# Designing a minibinder against a Roseofilum Bro-N domain protein

The starting design is a 70-residue minibinder with three helices. Its target is a Bro-N domain-containing protein from Roseofilum, possibly just one domain of it.

Target sequence: MGTPEAPEWVAADIVAVLYPTYAKTSRAKVWANVRSEWKGMHKVHTHGTTQMIVTLFEPGLYHLITRSKSPLAIPFQKWVFEEVLPSIRKSGSYSGNCLWGRRTLSLLLIKLIKILY

Starting binder sequence: SERERKKRQARKAIETAEEIIAVLPTAGARRAHREYLNMLEELFRQGKYDEVLAGMKLFAAATSVVVAHQ

This is the structural model for those sequences.
């Protein structure tokens, strides 16, 4: 969701994964704490009604993942804190940028999204 | 049945996630996605297909971050 330059993710989907035991109202409080400049809002028309869907921009996604205590978030947290950020501090970039892999990766990601949605 | 359909959907999602891991650009990205996928595969063995499909949405979100880092 969103554009390649400004990707967006449905906040409810991410929070449901990270906070599976929370009631729906408690889950809404989780993404409500994300800074407003890191969220988007979209109107969706279904069954003759308008529903507002909250999305996360890239910083909002990182914020939710990094502050979560869910075991499911831990592999990505460790990756970011133990590898990505230290690499940027030490050398100015996170190495491993390969354009060949990115095209294939994008196509596979689209395939996965189609399976899920 | 719906359960059988979700099992097939979850299996296809796992197979696609394996393909994604194989082409992730760094060892750290591959390890993080692999460790996460291992947890989803355990849920699949337990027959918890809804949980696998939900968890795969976060997998895809993490992959999207790698793609957007262009």

Binder helix 1 lies along the target's C-terminal helix, from T104 to I115. Helix 2 covers the target's P71, L72, P75, F76 and W79. Helix 3 touches both regions and also reaches the target's W9, D13, V17 and Y62.

Every structure and binding outcome here is a computational prediction, not a measurement. Each mutant is built on and compared with the baseline, the best design so far.

## Helix 3

Problem: Binder V65 rests against the target's W9 and Y62. After V65I, how well is the binder predicted to bind?

Solution: Probably better than before, and the mutant becomes the baseline. Isoleucine keeps the target's Y62 and trades W9 for W79. Its extra carbon likely fills this aromatic space more snugly.

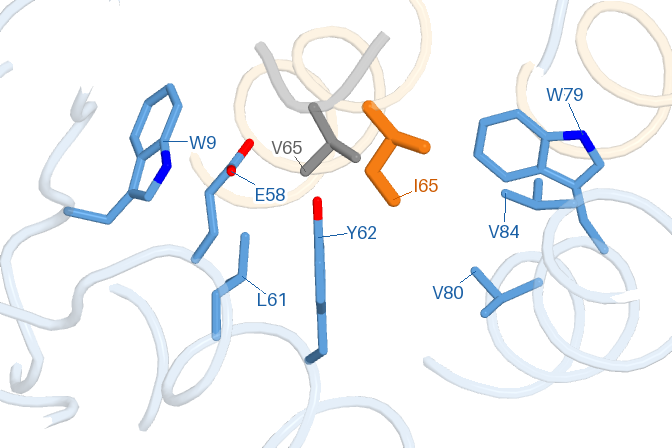
V65I near the target's W9, Y62 and W79, with the old side chain in gray, the new one in orange and target residues in blue. Each close-up shows one of several predicted models, with close polar atoms joined by dashes; the text goes by what most predictions agree on, which may be fewer bonds.

Problem: Binder F59 leans on the target's L112. What does F59Q do to predicted binding?

Solution: It weakens it. Glutamine leaves L112 and only grazes the target's F76, while binder M39 loses the target's P71. A polar amide is probably a poor substitute for a ring among these hydrophobic residues.

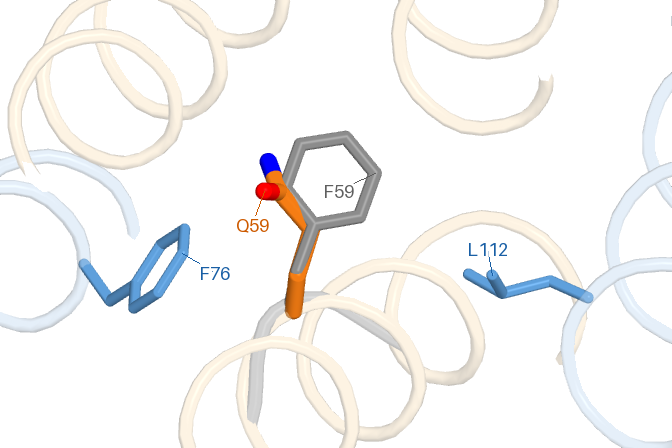
F59Q with the target's F76 and L112.

## Helices 1 and 2

Problem: Binder M39, on helix 2, covers the target's P71, L72 and P75. Is M39Q a predicted upgrade over the baseline?

Solution: No, it's a sideways move, so M39 stays. Glutamine retains only L72, which suggests that the proline contacts contribute little.

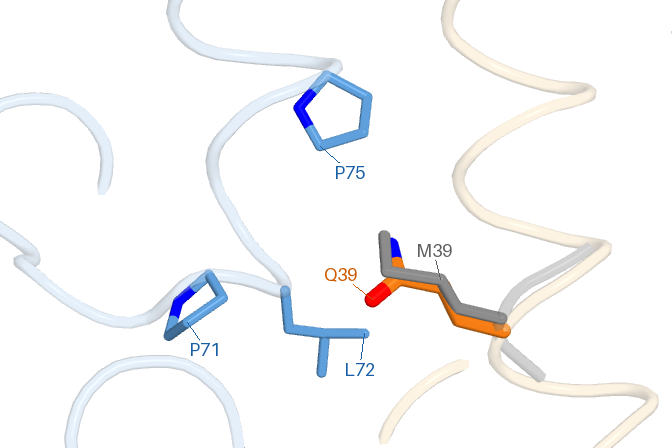
M39Q with the target's P71, L72 and P75.

Problem: Binder Q9, on helix 1, hydrogen-bonds to the backbone of the target's I115. Going by the prediction, is Q9L something I'd regret ordering?

Solution: Not really; expected binding is about the same, and Q9 stays. Leucine cannot make that bond and just brushes I115. A bond at the rim may be worth little because water can take its place.

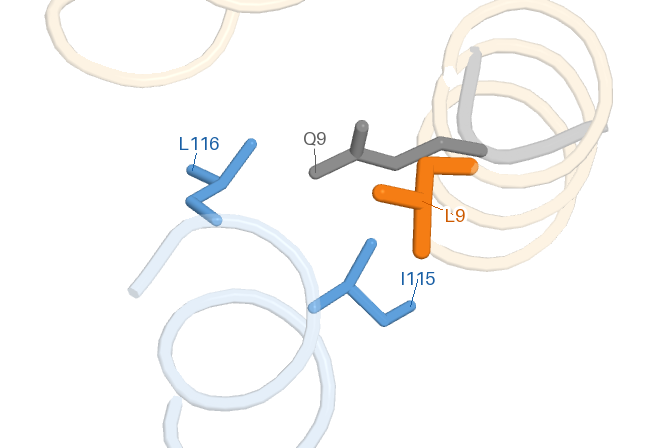
Q9L with the target's I115 and L116.

Problem: Binder Y36, on helix 2, lies against the target's L72 and F76. Indicate whether Y36I raises, lowers or preserves predicted binding.

Solution: It preserves it, and the baseline stands. Isoleucine touches the target's P75 instead. Binder A32 and H33 lose the target's F76, but binder L40 and L58 pick up its L72, so gains may offset losses.

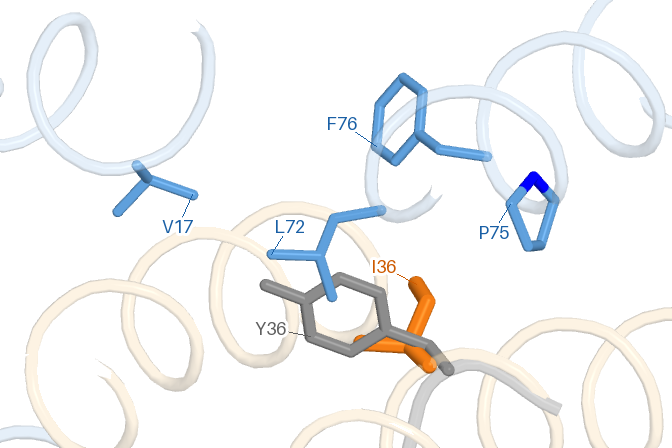
Y36I with the target's V17, L72, P75 and F76.

## Around the target's W79

Problem: Binder A62, on helix 3, touches the target's F76. After A62F, how well is the binder expected to bind?

Solution: Probably better, and the replacement is carried forward. The ring meets the target's L61, I65, F76 and W79, apparently filling a hydrophobic pocket that alanine leaves mostly empty. Nearby, binder S64 gains a hydrogen bond to the target's W9, and binder I65 also reaches that residue.

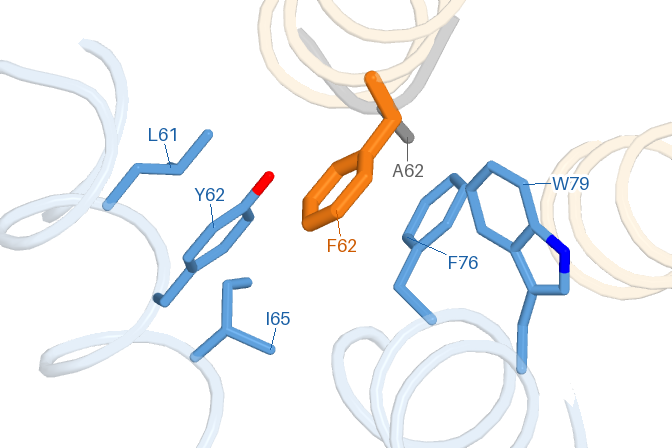
A62F among the target's L61, Y62, I65, F76 and W79.

Problem: Binder G28, early in helix 2, makes only glancing contact with the target's W79, E83 and Y94. What does G28L do to modelled binding?

Solution: It weakens it greatly. Leucine presses on W79, binder T26 shifts from the target's Y94 toward E83, and binder Y36 and M39 lose the target's P75. The helix probably sits too close here to fit a bulky side chain without moving.

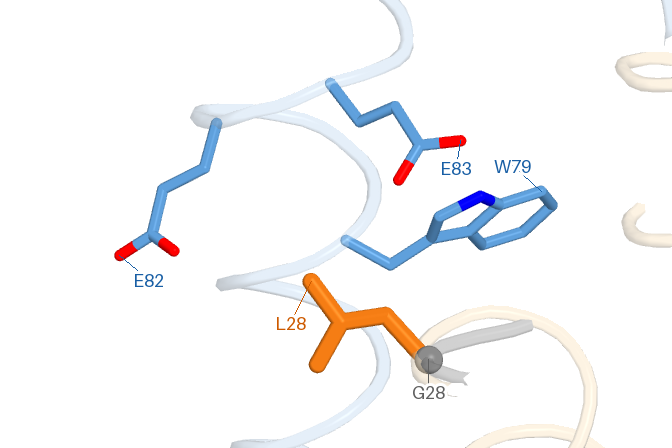
G28L near the target's W79, E82 and E83, with the old binder laid onto the new pose.

## Along the sides of the interface

Problem: Binder T16, on helix 1, contacts the target's K111 and L112. Is T16V an upgrade in predicted binding?

Solution: No, the two come out about level, and T16 stays. Valine adds the target's L108 and I115, but the salt bridge from binder E19 to the target's K111 disappears, as does binder S64's hydrogen bond. These changes may cancel.

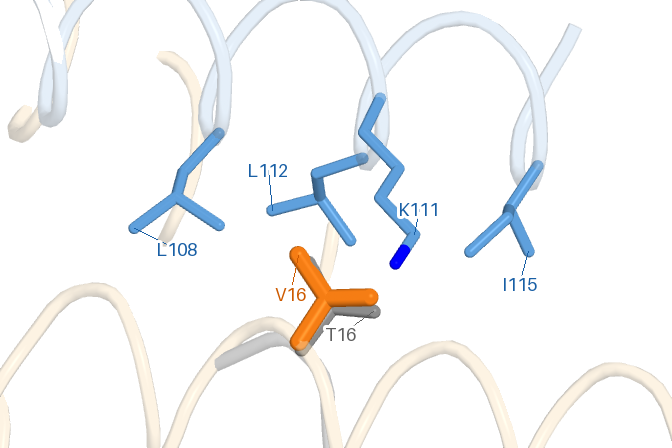
T16V with the target's L108, K111, L112 and I115.

Problem: Binder S64, on helix 3, hydrogen-bonds to the target's W9. Would the prediction make me regret ordering S64Q?

Solution: No, it improves computed binding and joins the baseline. Glutamine keeps a hydrogen bond to W9 and also nestles against the target's W9 and L109. Its length likely lets it add packing without giving up the polar contact.

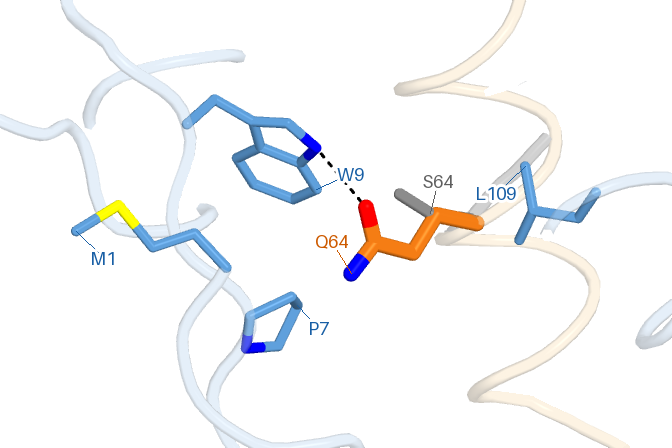
S64Q with the target's M1, P7, W9 and L109.

Problem: Binder E35, on helix 2, touches the target's P75. Indicate whether E35A is expected to raise, lower or preserve binding.

Solution: It should preserve it, and the baseline is unchanged. Alanine still reaches P75, so the acidic group seems to add little.

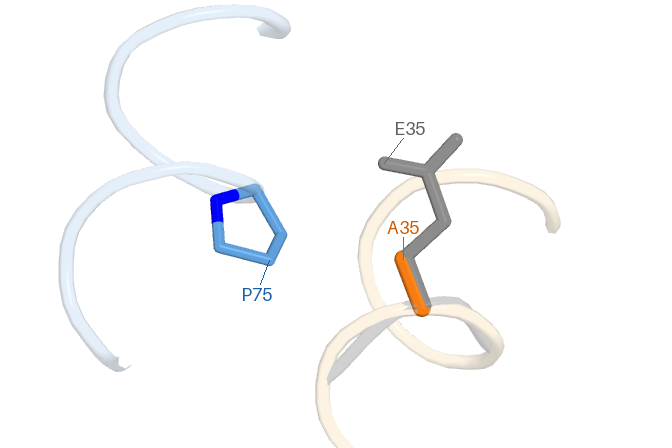
E35A beside the target's P75.

Problem: Binder Y36 now contacts the target's L72, P75 and F76. After Y36F, how well does the binder bind in the model?

Solution: Probably less well, so tyrosine stays. Phenylalanine keeps L72 and P75, but it loses the target's F76, as do binder A32 and H33. Y36I gives up those same contacts with no clear cost on an earlier baseline, so they alone don't explain the result.

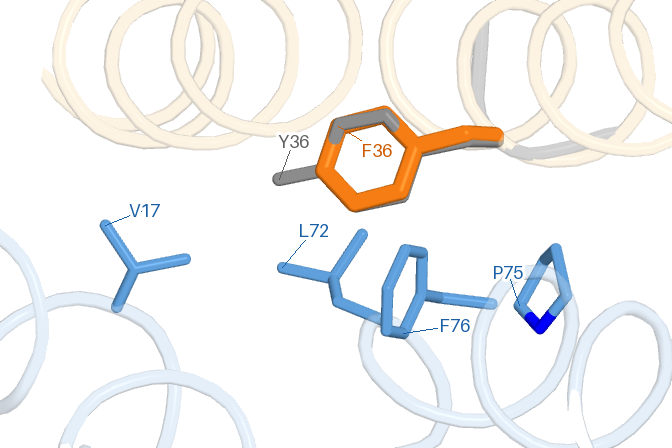
Y36F with the target's V17, L72, P75 and F76.

## The target's N-terminal region and C-terminal helix

Problem: Binder A54, on helix 3, only skims the target's V17. What does A54I do to predicted binding?

Solution: Nothing notable; it holds steady, and A54 stays. Isoleucine reaches the target's D13, A16 and V17, but this patch may be too exposed to reward extra contact.

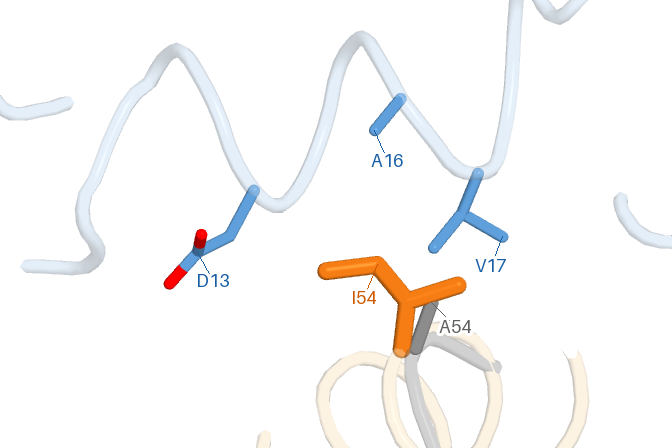
A54I with the target's D13, A16 and V17.

Problem: Binder A13, on helix 1, is in faint contact with the target's L112, I115 and L116. Is A13V a predicted upgrade?

Solution: No, it's another sideways move and is not kept. Valine sits more firmly against these residues, so it seems to fit, though the contacts don't show why it brings no gain.

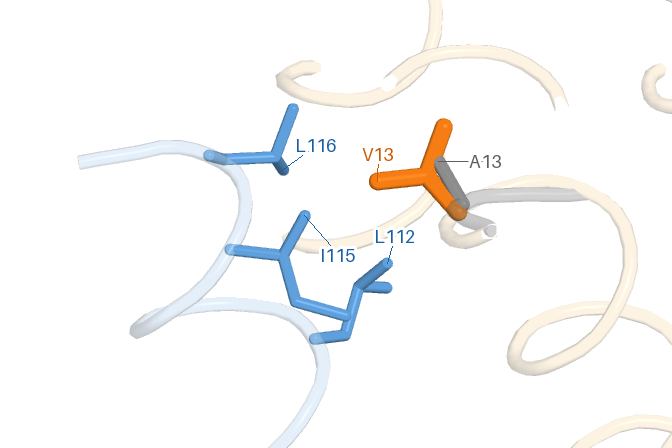
A13V with the target's L112, I115 and L116.

Problem: Binder I65, on helix 3, now rests on the target's W9 and Y62. Judging by the model, would I regret ordering I65M?

Solution: Probably; predicted binding gets worse. Methionine keeps both contacts and adds the target's L61, so lost contact is not the cause. Isoleucine may offer more bulk than valine without the cost of fixing methionine's flexible chain in place.

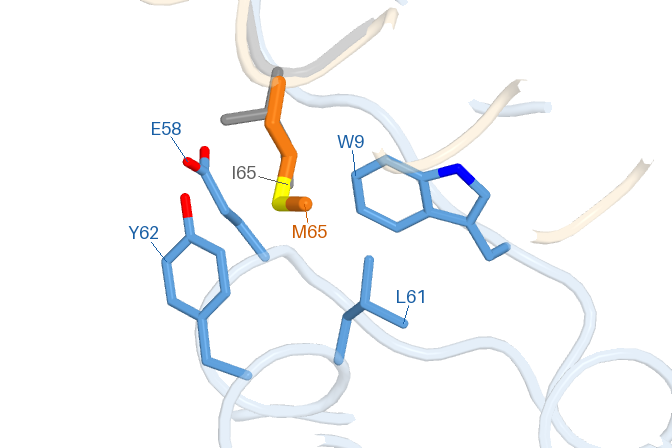
Binder replacement I65M with the target's W9, E58, L61 and Y62.

Problem: Binder L24, in the loop after helix 1, lies against the target's L105. Indicate whether L24K raises, lowers or preserves computed binding.

Solution: It lowers it. Lysine hardly reaches L105, probably because its charged tip favors water over a leucine surface.

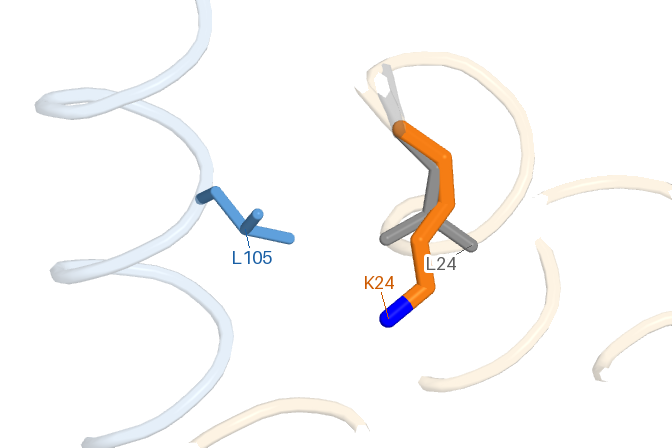
L24K beside the target's L105.

Problem: Binder L58, on helix 3, sits among the target's V17, L18, I65 and F76. After L58E, how well is the binder predicted to bind?

Solution: Probably far less well. Glutamate keeps only L18, and binder Q64 loses its hydrogen bond and packing with the target's W9. A charge in this hydrophobic pocket is likely costly enough to disturb the helix farther along.

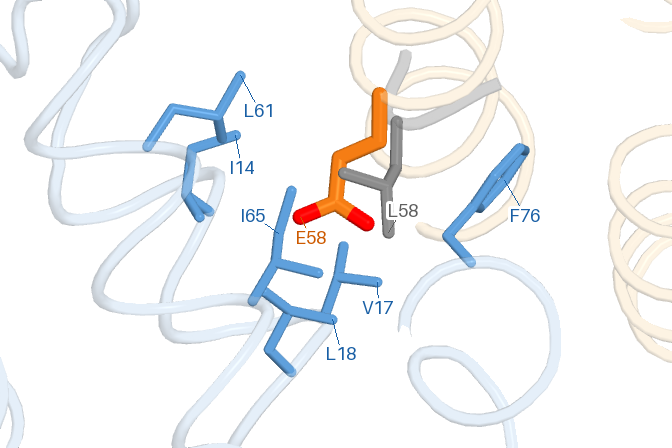
Binder replacement L58E with the target's I14, V17, L18, L61, I65 and F76.

Problem: Binder A13 still only brushes the target's L112, I115 and L116. What does A13Y do to expected binding?

Solution: It weakens it. Tyrosine touches I115 and L116 and hydrogen-bonds to the I115 backbone, while binder Q9 loses its own bond there. Since Q9L loses that bond harmlessly, a likelier cause is a ring too large for a space that accepts valine.

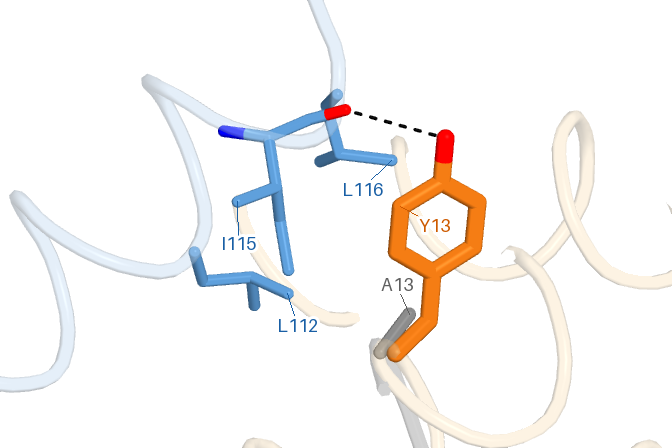
A13Y with the target's L112, I115 and L116.

## The whole interface

The best design carries V65I, A62F and S64Q, all on helix 3. It is predicted to bind far better than the starting design, and its interface is modelled with confidence.

Final binder sequence: SERERKKRQARKAIETAEEIIAVLPTAGARRAHREYLNMLEELFRQGKYDEVLAGMKLFAAFTQIVVAHQ

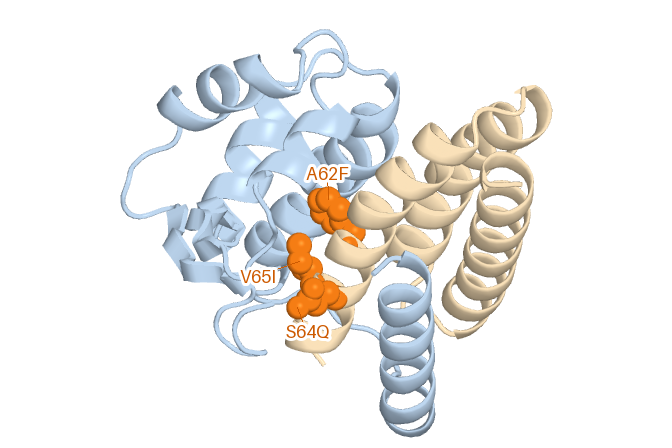
The final complex, with the target in pale blue, the binder in pale orange and the side chains that differ from the start as orange spheres.

The predictions favor a hydrophobic core on binder helix 3. Leucine at binder position 58 and phenylalanine at 62 fill the surface formed by the target's V17, L18, L61, Y62, I65, F76 and W79. At binder position 65, isoleucine does better than valine or methionine against the target's W9 and Y62. Glutamine at 64 supplies both a hydrogen bond and packing at the target's W9.

Around that core, the predictions favor hydrophobic binder residues at 24 and 59, facing the target's L105 and L112. They also favor glycine at binder position 28, a small side chain at 13, and tyrosine over phenylalanine at 36. Binder positions 9, 16, 35, 39 and 54 tolerate the replacements tried, without gain.

The modelled results argue against charged or polar side chains at binder positions 24, 58 and 59, and against bulky ones at 13 and 28. Extra contact alone is not enough: the predicted gains all come from a closer fit near the target's W9, Y62, F76 and W79.